# A nanobody against a Micromonospora DUF3558 protein

The target is a DUF3558 domain-containing protein from Micromonospora.

Target sequence: MLDFRPLSEVFGAVGRQQHQARAVGGTSNLTCASTLGQLPHGVVVTVQATVGPPDSGRVMYEGLRRVYDETESLTDIAELGAGAYQYDDAAGRHVVVYDANLYLTLTAAPLRLNAAPRNDLAEPMSHVAAAALTALRA

Starting nanobody, numbered sequentially along the chain: DVQLQASGGGSVQAGGSLRLSCVASQNILGFYVLGWYRQVPGSQRERVALIALFLITYAGSVEGRFTISRDNAKNSIYLQMNNLKPEDSAVYYCRAIGKRDYWGQGTQVTVSS

The predicted pose of the binder on its target:
């Protein structure tokens, strides 16, 4: 179970959670999603994690970062995994982090389209991402 | 030094299917990201589908209709395009990102209504 409490203080009660995990060979994929709060201010938070062979997190991170840097404004996040950044787009706010063989993304998508976040989400989303790193390393 | 050769384009009626292929001149296991992009004249090149390890993503406009895949033994990536629409008409380019970033020359897809 992932800990969404840092974000629930901003958006309200944690709604129904959905989890999917799939393992193929030496690679595992986890997707967890939950609704936080309700219209008009709530969000859907999605965590996607890939755990693969040694060094696979760095490879995915470096490659995909080059792709997203072409279309998005990326901001580095200090002291989160071996590397992390955030960006905003039409779908919401995103945090991307890797550490060794782990590649993880966290997305907060507003329930109401075109809603801009009213609060600074960087710190709460970084805390959720850090908790996810700890849980997945266990 | 690495060359990507895209093929499989052509003309098809709406609702039809095409399969694009992209063959690399070297082993594709060393690349971090493989993918397909498309471009219509006068517009920016847009992402269609990407593979990074087992993570696969699609543009929303093609999800459920297009499938990206790879065959490491043949140094190839593919794009299966089903239920094609006129708005899918474009030049399609394959891309391989590793230490360096490589693009194929493109293959034209034309979908008539």

All structures and binding effects described here are computed, not measured.

## CDR contacts on the helix and strands

The I97L swap in CDR3 leaves predicted binding unchanged. Leucine lies against target Arg66 as isoleucine does, suggesting that either branching pattern serves here. The starting design remains the baseline.

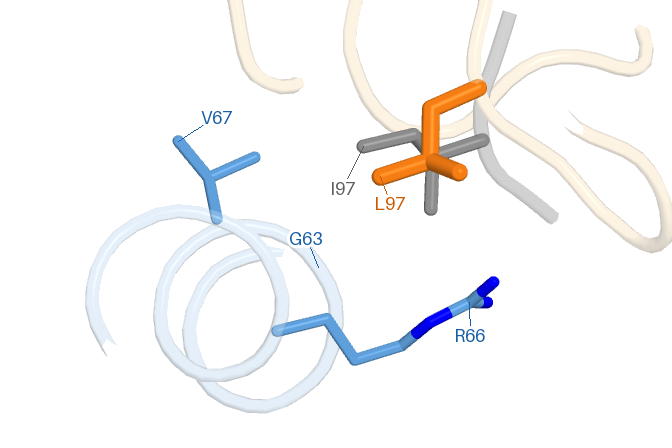
I97L beside target Gly63, Arg66 and Val67, with the old side chain gray, the new one orange and target residues blue. Only one of the repeated predictions is pictured each time, with dashes for its possible hydrogen bonds; some don't hold up in repeat predictions, and the text doesn't count them.

F54Y, in CDR2, is predicted to be tolerated, without gain, and is not kept. Both rings rest on Thr27 in a target strand, and the added hydroxyl finds no new partner.

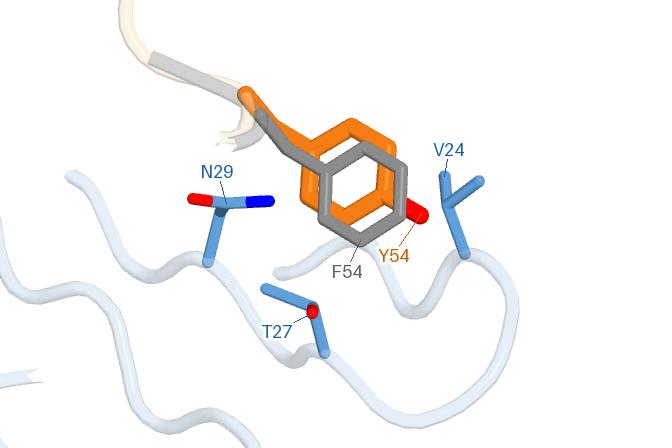
F54Y with target Val24, Thr27 and Asn29.

The double mutant V33L and L50F ranks far lower and yields no reliable pose. In the baseline, the binder's Val33 meets target Gly63 and Leu64, while its Leu50 meets Val67. Enlarging both may crowd this helix, but neither swap can be blamed individually.

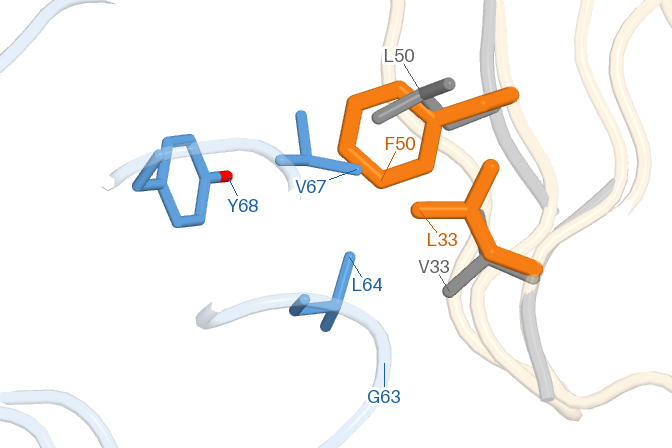
V33L and L50F laid onto the earlier pose, with target Gly63, Leu64, Val67 and Tyr68.

With T57I in CDR2, predicted binding is improved. Threonine has no persistent partner, whereas isoleucine reaches target Leu64. Exchanging a hydroxyl for extra hydrocarbon probably helps cover this nonpolar part of the helix. The mutant becomes the baseline.

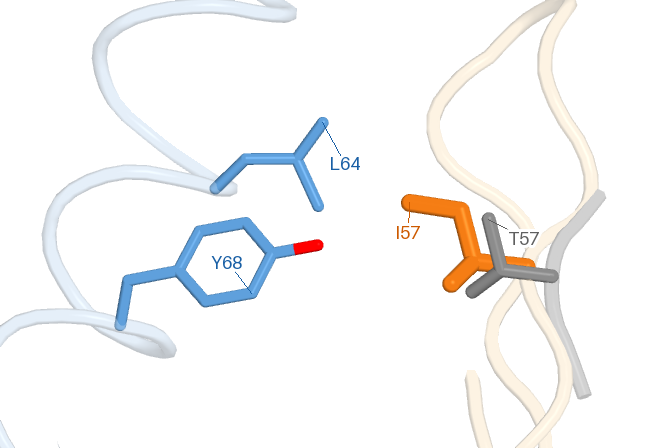
T57I with target Leu64 and Tyr68.

## CDR1 over the target helix

V33I is inferior by the score. Isoleucine retains valine's contacts with target Gly63 and Leu64, but binder Tyr32 loses Gly63, binder Leu50 loses Val67, and the backbone hydrogen bond from binder Gly98 to Arg66 disappears. The extra carbon may hold the neighboring loops off the helix.

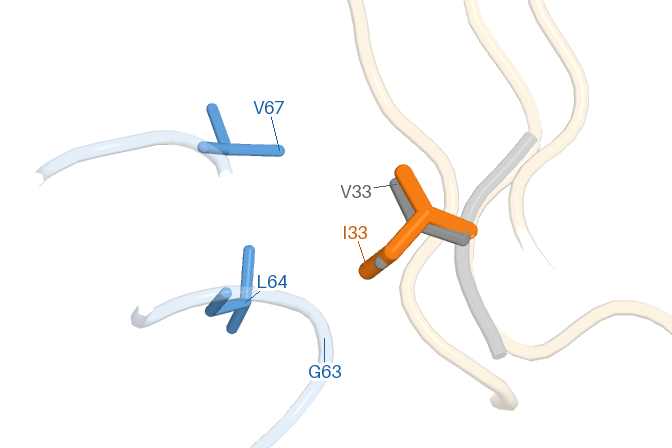
V33I with target Gly63, Leu64 and Val67.

The predicted effect of Y32R is negative. Like tyrosine, arginine lies over target Val59 and Gly63, and it adds a salt bridge to Glu62. However, it also brings positive charge near the target's Arg58 and Arg66, which may outweigh that attraction.

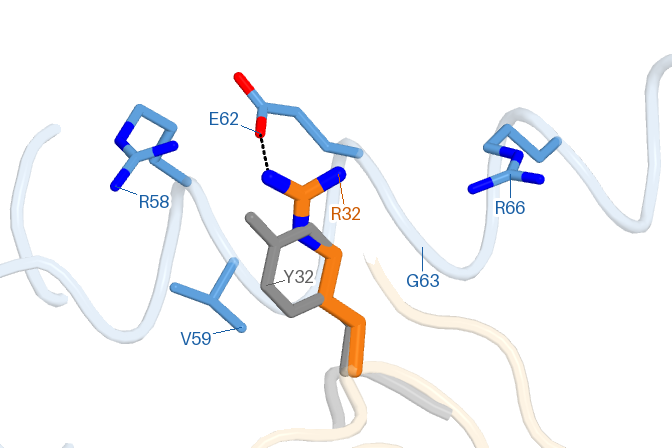
Y32R with target Arg58, Val59, Glu62, Gly63 and Arg66.

Y32I also reduces predicted binding. Isoleucine keeps target Val59 but lets go of Gly63, and binder Val33, Leu50 and Leu55 lose helix contacts too. Since an uncharged replacement also suffers, tyrosine's broad ring may itself help seat the loop.

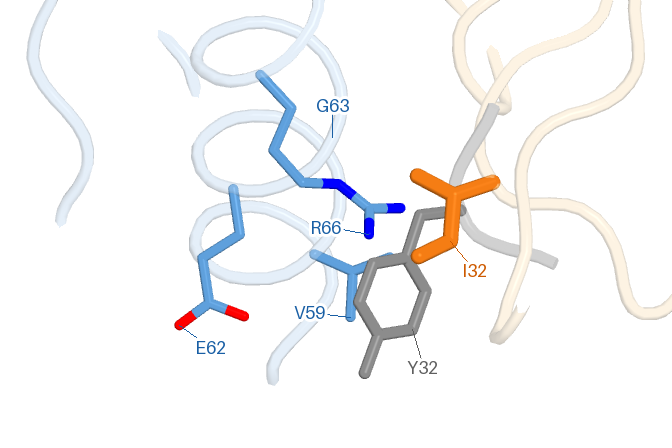
Y32I with target Val59, Glu62, Gly63 and Arg66.

## Around target Arg66, Leu64 and Val67

G98S, in CDR3, ranks level with the baseline and is not carried forward. The hydrogen bond to target Arg66 comes from the binder's backbone, so serine makes it just as glycine does.

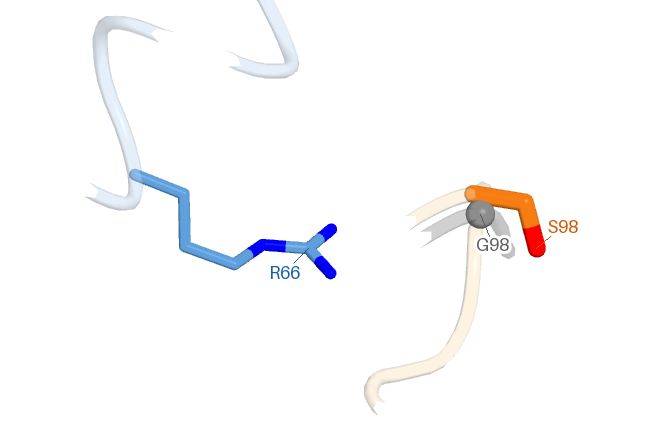
G98S with target Arg66.

I57H is predicted to be severely damaging. Isoleucine's contact with target Leu64 vanishes, and histidine finds no lasting substitute. Like threonine, this more polar residue seems poorly matched to the nonpolar patch, and new strand contacts from binder Leu53 and Phe54 do not compensate.

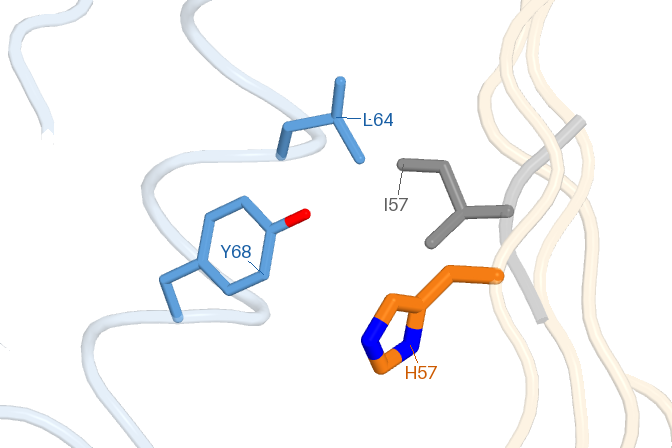
I57H with target Leu64 and Tyr68.

The L50R mutant ranks lower. Leucine sits against target Val67, whereas arginine only grazes Val67 and Glu70, forming no salt bridge. The pose shifts, and the binder's framework Arg47 loses Val67 and Tyr68. A long, charged side chain appears hard to accommodate over this hydrophobic surface.

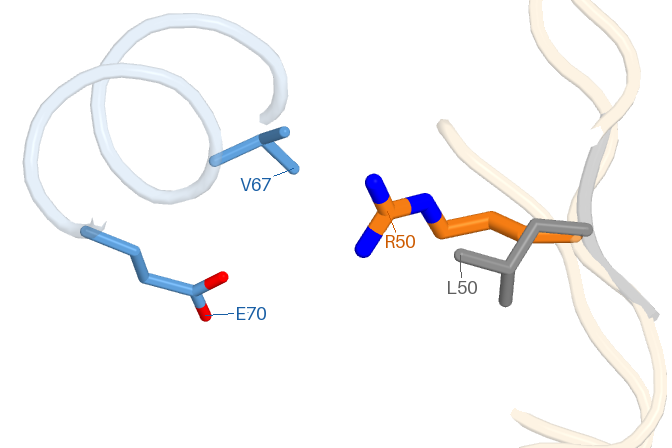
L50R with target Val67 and Glu70, the old binder laid onto the new pose.

Combining Y32R with V33A greatly reduces predicted binding. No dependable pose emerges to replace the original CDR1 packing on target Val59, Gly63 and Leu64. Y32R is already unfavorable alone, and shortening valine may remove further support, although V33A is not tested separately. The baseline still carries only T57I.

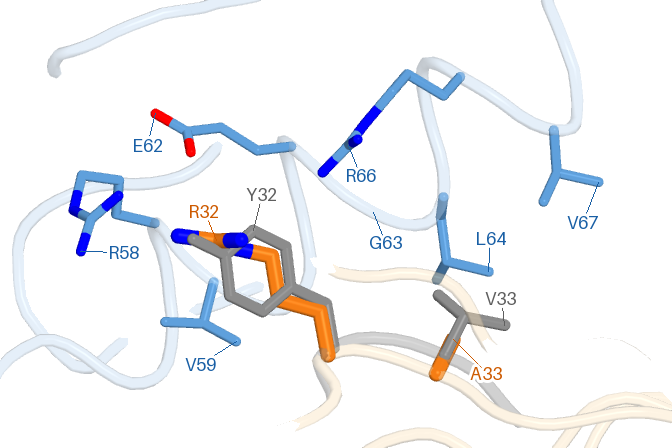
Y32R and V33A laid onto the earlier pose, with target Val59, Glu62, Gly63, Leu64 and Arg66.

## The strand surface and the adjoining helix

F54L is predicted to be advantageous. Where phenylalanine touches only target Thr27, leucine settles among Ala23, Val24, Thr27, Ser28 and Asn29, with a backbone hydrogen bond to Asn29. Binder Leu55 also gains Gln48, although Ile57 slips off Leu64 in this model. A compact aliphatic group apparently nestles against the strands better than either aromatic ring. The swap joins the baseline.

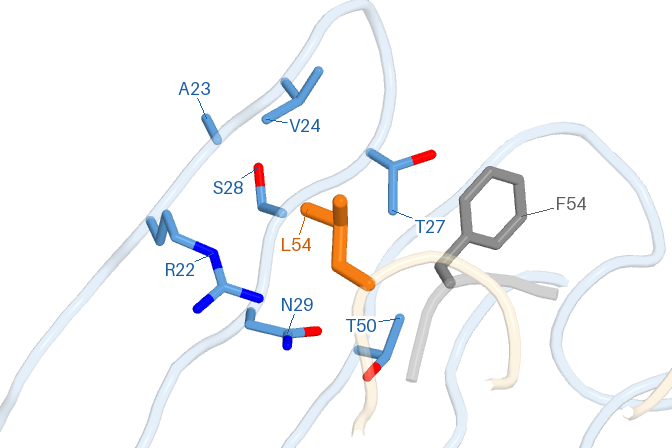
F54L with target Ala23, Val24, Thr27, Ser28 and Asn29.

I97G is far inferior by the score, and the pose becomes uncertain. Isoleucine only brushes target Gly63, Arg66 and Val67 in this baseline, so its contacts hardly explain so large a loss. Because leucine was tolerated earlier, side-chain bulk may support CDR3, which glycine would leave more flexible.

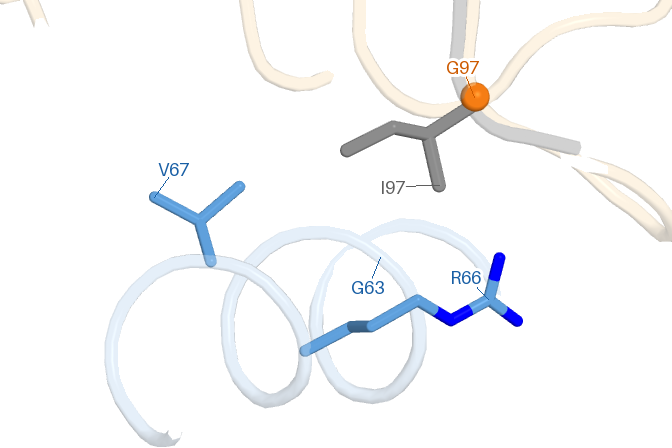
I97G laid onto the earlier pose, with target Gly63, Arg66 and Val67.

For I56A together with G98M, the predicted effect is positive, and both enter the baseline. Binder position 56 has no stable target contact before or after, and Met98 preserves glycine's backbone bond to target Arg66. The differences lie elsewhere: binder Phe31 gains Pro53, Ser56 and Val59, while Tyr32 loses Gly63 and Leu54 loses its hydrogen bond to Asn29. The loops may be reseating, but neither swap can claim the credit alone.

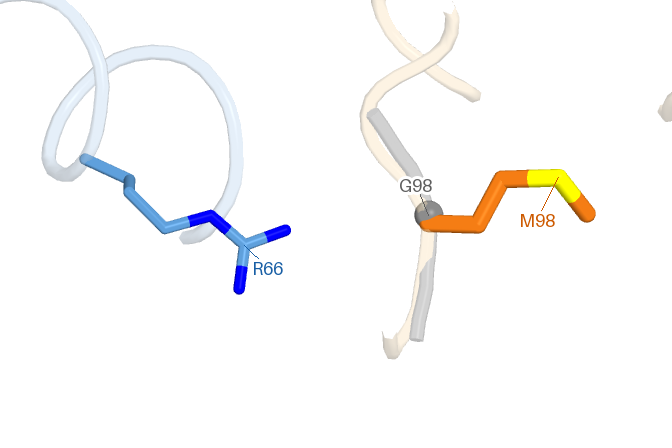
G98M with target Arg66.

Predicted binding is essentially unchanged by L50M. Both leucine and methionine merely skim target Leu64 and Val67, consistent with a site that accepts a medium-sized, nonpolar side chain. Leucine stays.

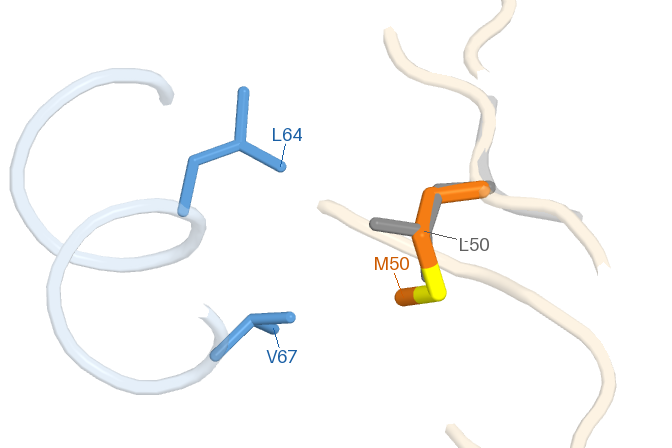
L50M with target Leu64 and Val67.

L55F, in CDR2, is predicted to be damaging. Leucine spans target Gln48, Met60 and Tyr103, where strands meet helix. Phenylalanine keeps these and adds Leu64 and Thr105, but binder Ile57, which is back on Leu64 in the baseline, moves to Tyr68. The ring may be displacing a useful neighbor, so its wider reach brings no benefit.

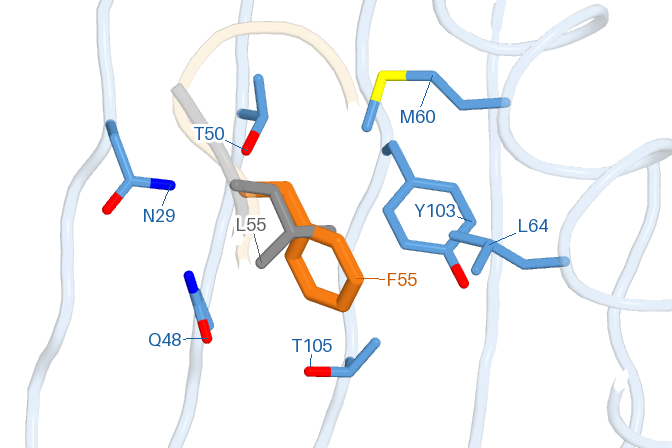
L55F with target Gln48, Met60, Leu64, Tyr103 and Thr105.

The reversion L54F ranks lower than the baseline. Leucine lies along target Arg22, Val24, Thr27, Ser28 and Asn29, whereas phenylalanine reaches only Val24 and Gly25. Binder Phe31 also loses Pro53, Ser56 and Val59. This supports the inference that leucine's shape suits the strands better.

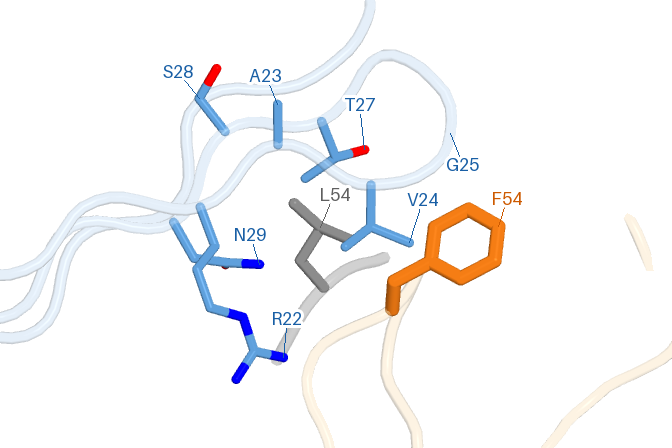
L54F with target Arg22, Val24, Gly25, Thr27, Ser28 and Asn29.

## The interface as a whole

The best design carries F54L, I56A, T57I and G98M. It ranks far higher than the start, with a confidently predicted interface.

Final sequence: DVQLQASGGGSVQAGGSLRLSCVASQNILGFYVLGWYRQVPGSQRERVALIALLLAIYAGSVEGRFTISRDNAKNSIYLQMNNLKPEDSAVYYCRAIMKRDYWGQGTQVTVSS

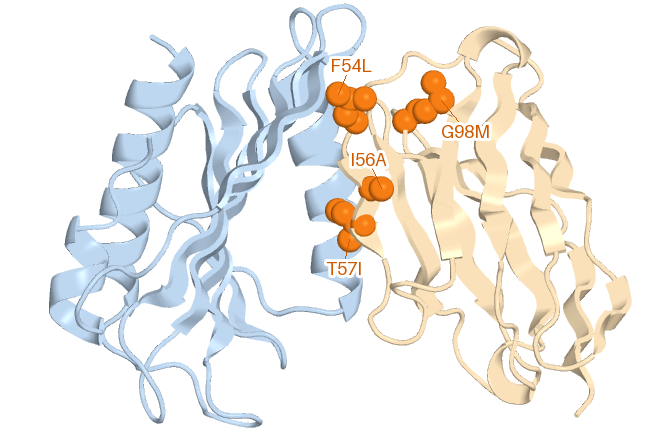
The final complex, with the target pale blue, the binder pale orange and side chains that differ from the start as orange spheres.

The predictions favor closely fitted, largely nonpolar coverage of the target's helix and adjacent strands. CDR2 carries much of it: Leu54 along the strand surface from target Arg22 to Asn29, Leu55 against Gln48, Met60 and Tyr103, and Ile57 on Leu64. Binder Ala52 and Leu53 also cover Met60. Medium-sized aliphatic side chains are preferred to aromatic rings at binder positions 54 and 55, and to polar residues at 57.

In CDR1, the models favor Tyr32 over target Val59 and the small Val33 against Gly63 and Leu64, with binder Phe31 reaching Pro53 and Ser56. Binder position 50 accepts leucine or methionine, and 97 accepts isoleucine or leucine. Position 98 bonds to target Arg66 through its backbone and is permissive about its side chain. Framework Arg47 covers target Val67 and Tyr68, while binder Arg95 and Asp101 pair with Glu70 and Arg66, respectively, though none of these binder residues is varied.

The predictions argue against extra bulk at binder position 33, arginine at 32 or 50, and glycine at 97. An added contact or salt bridge is not enough if it costs the packing around it.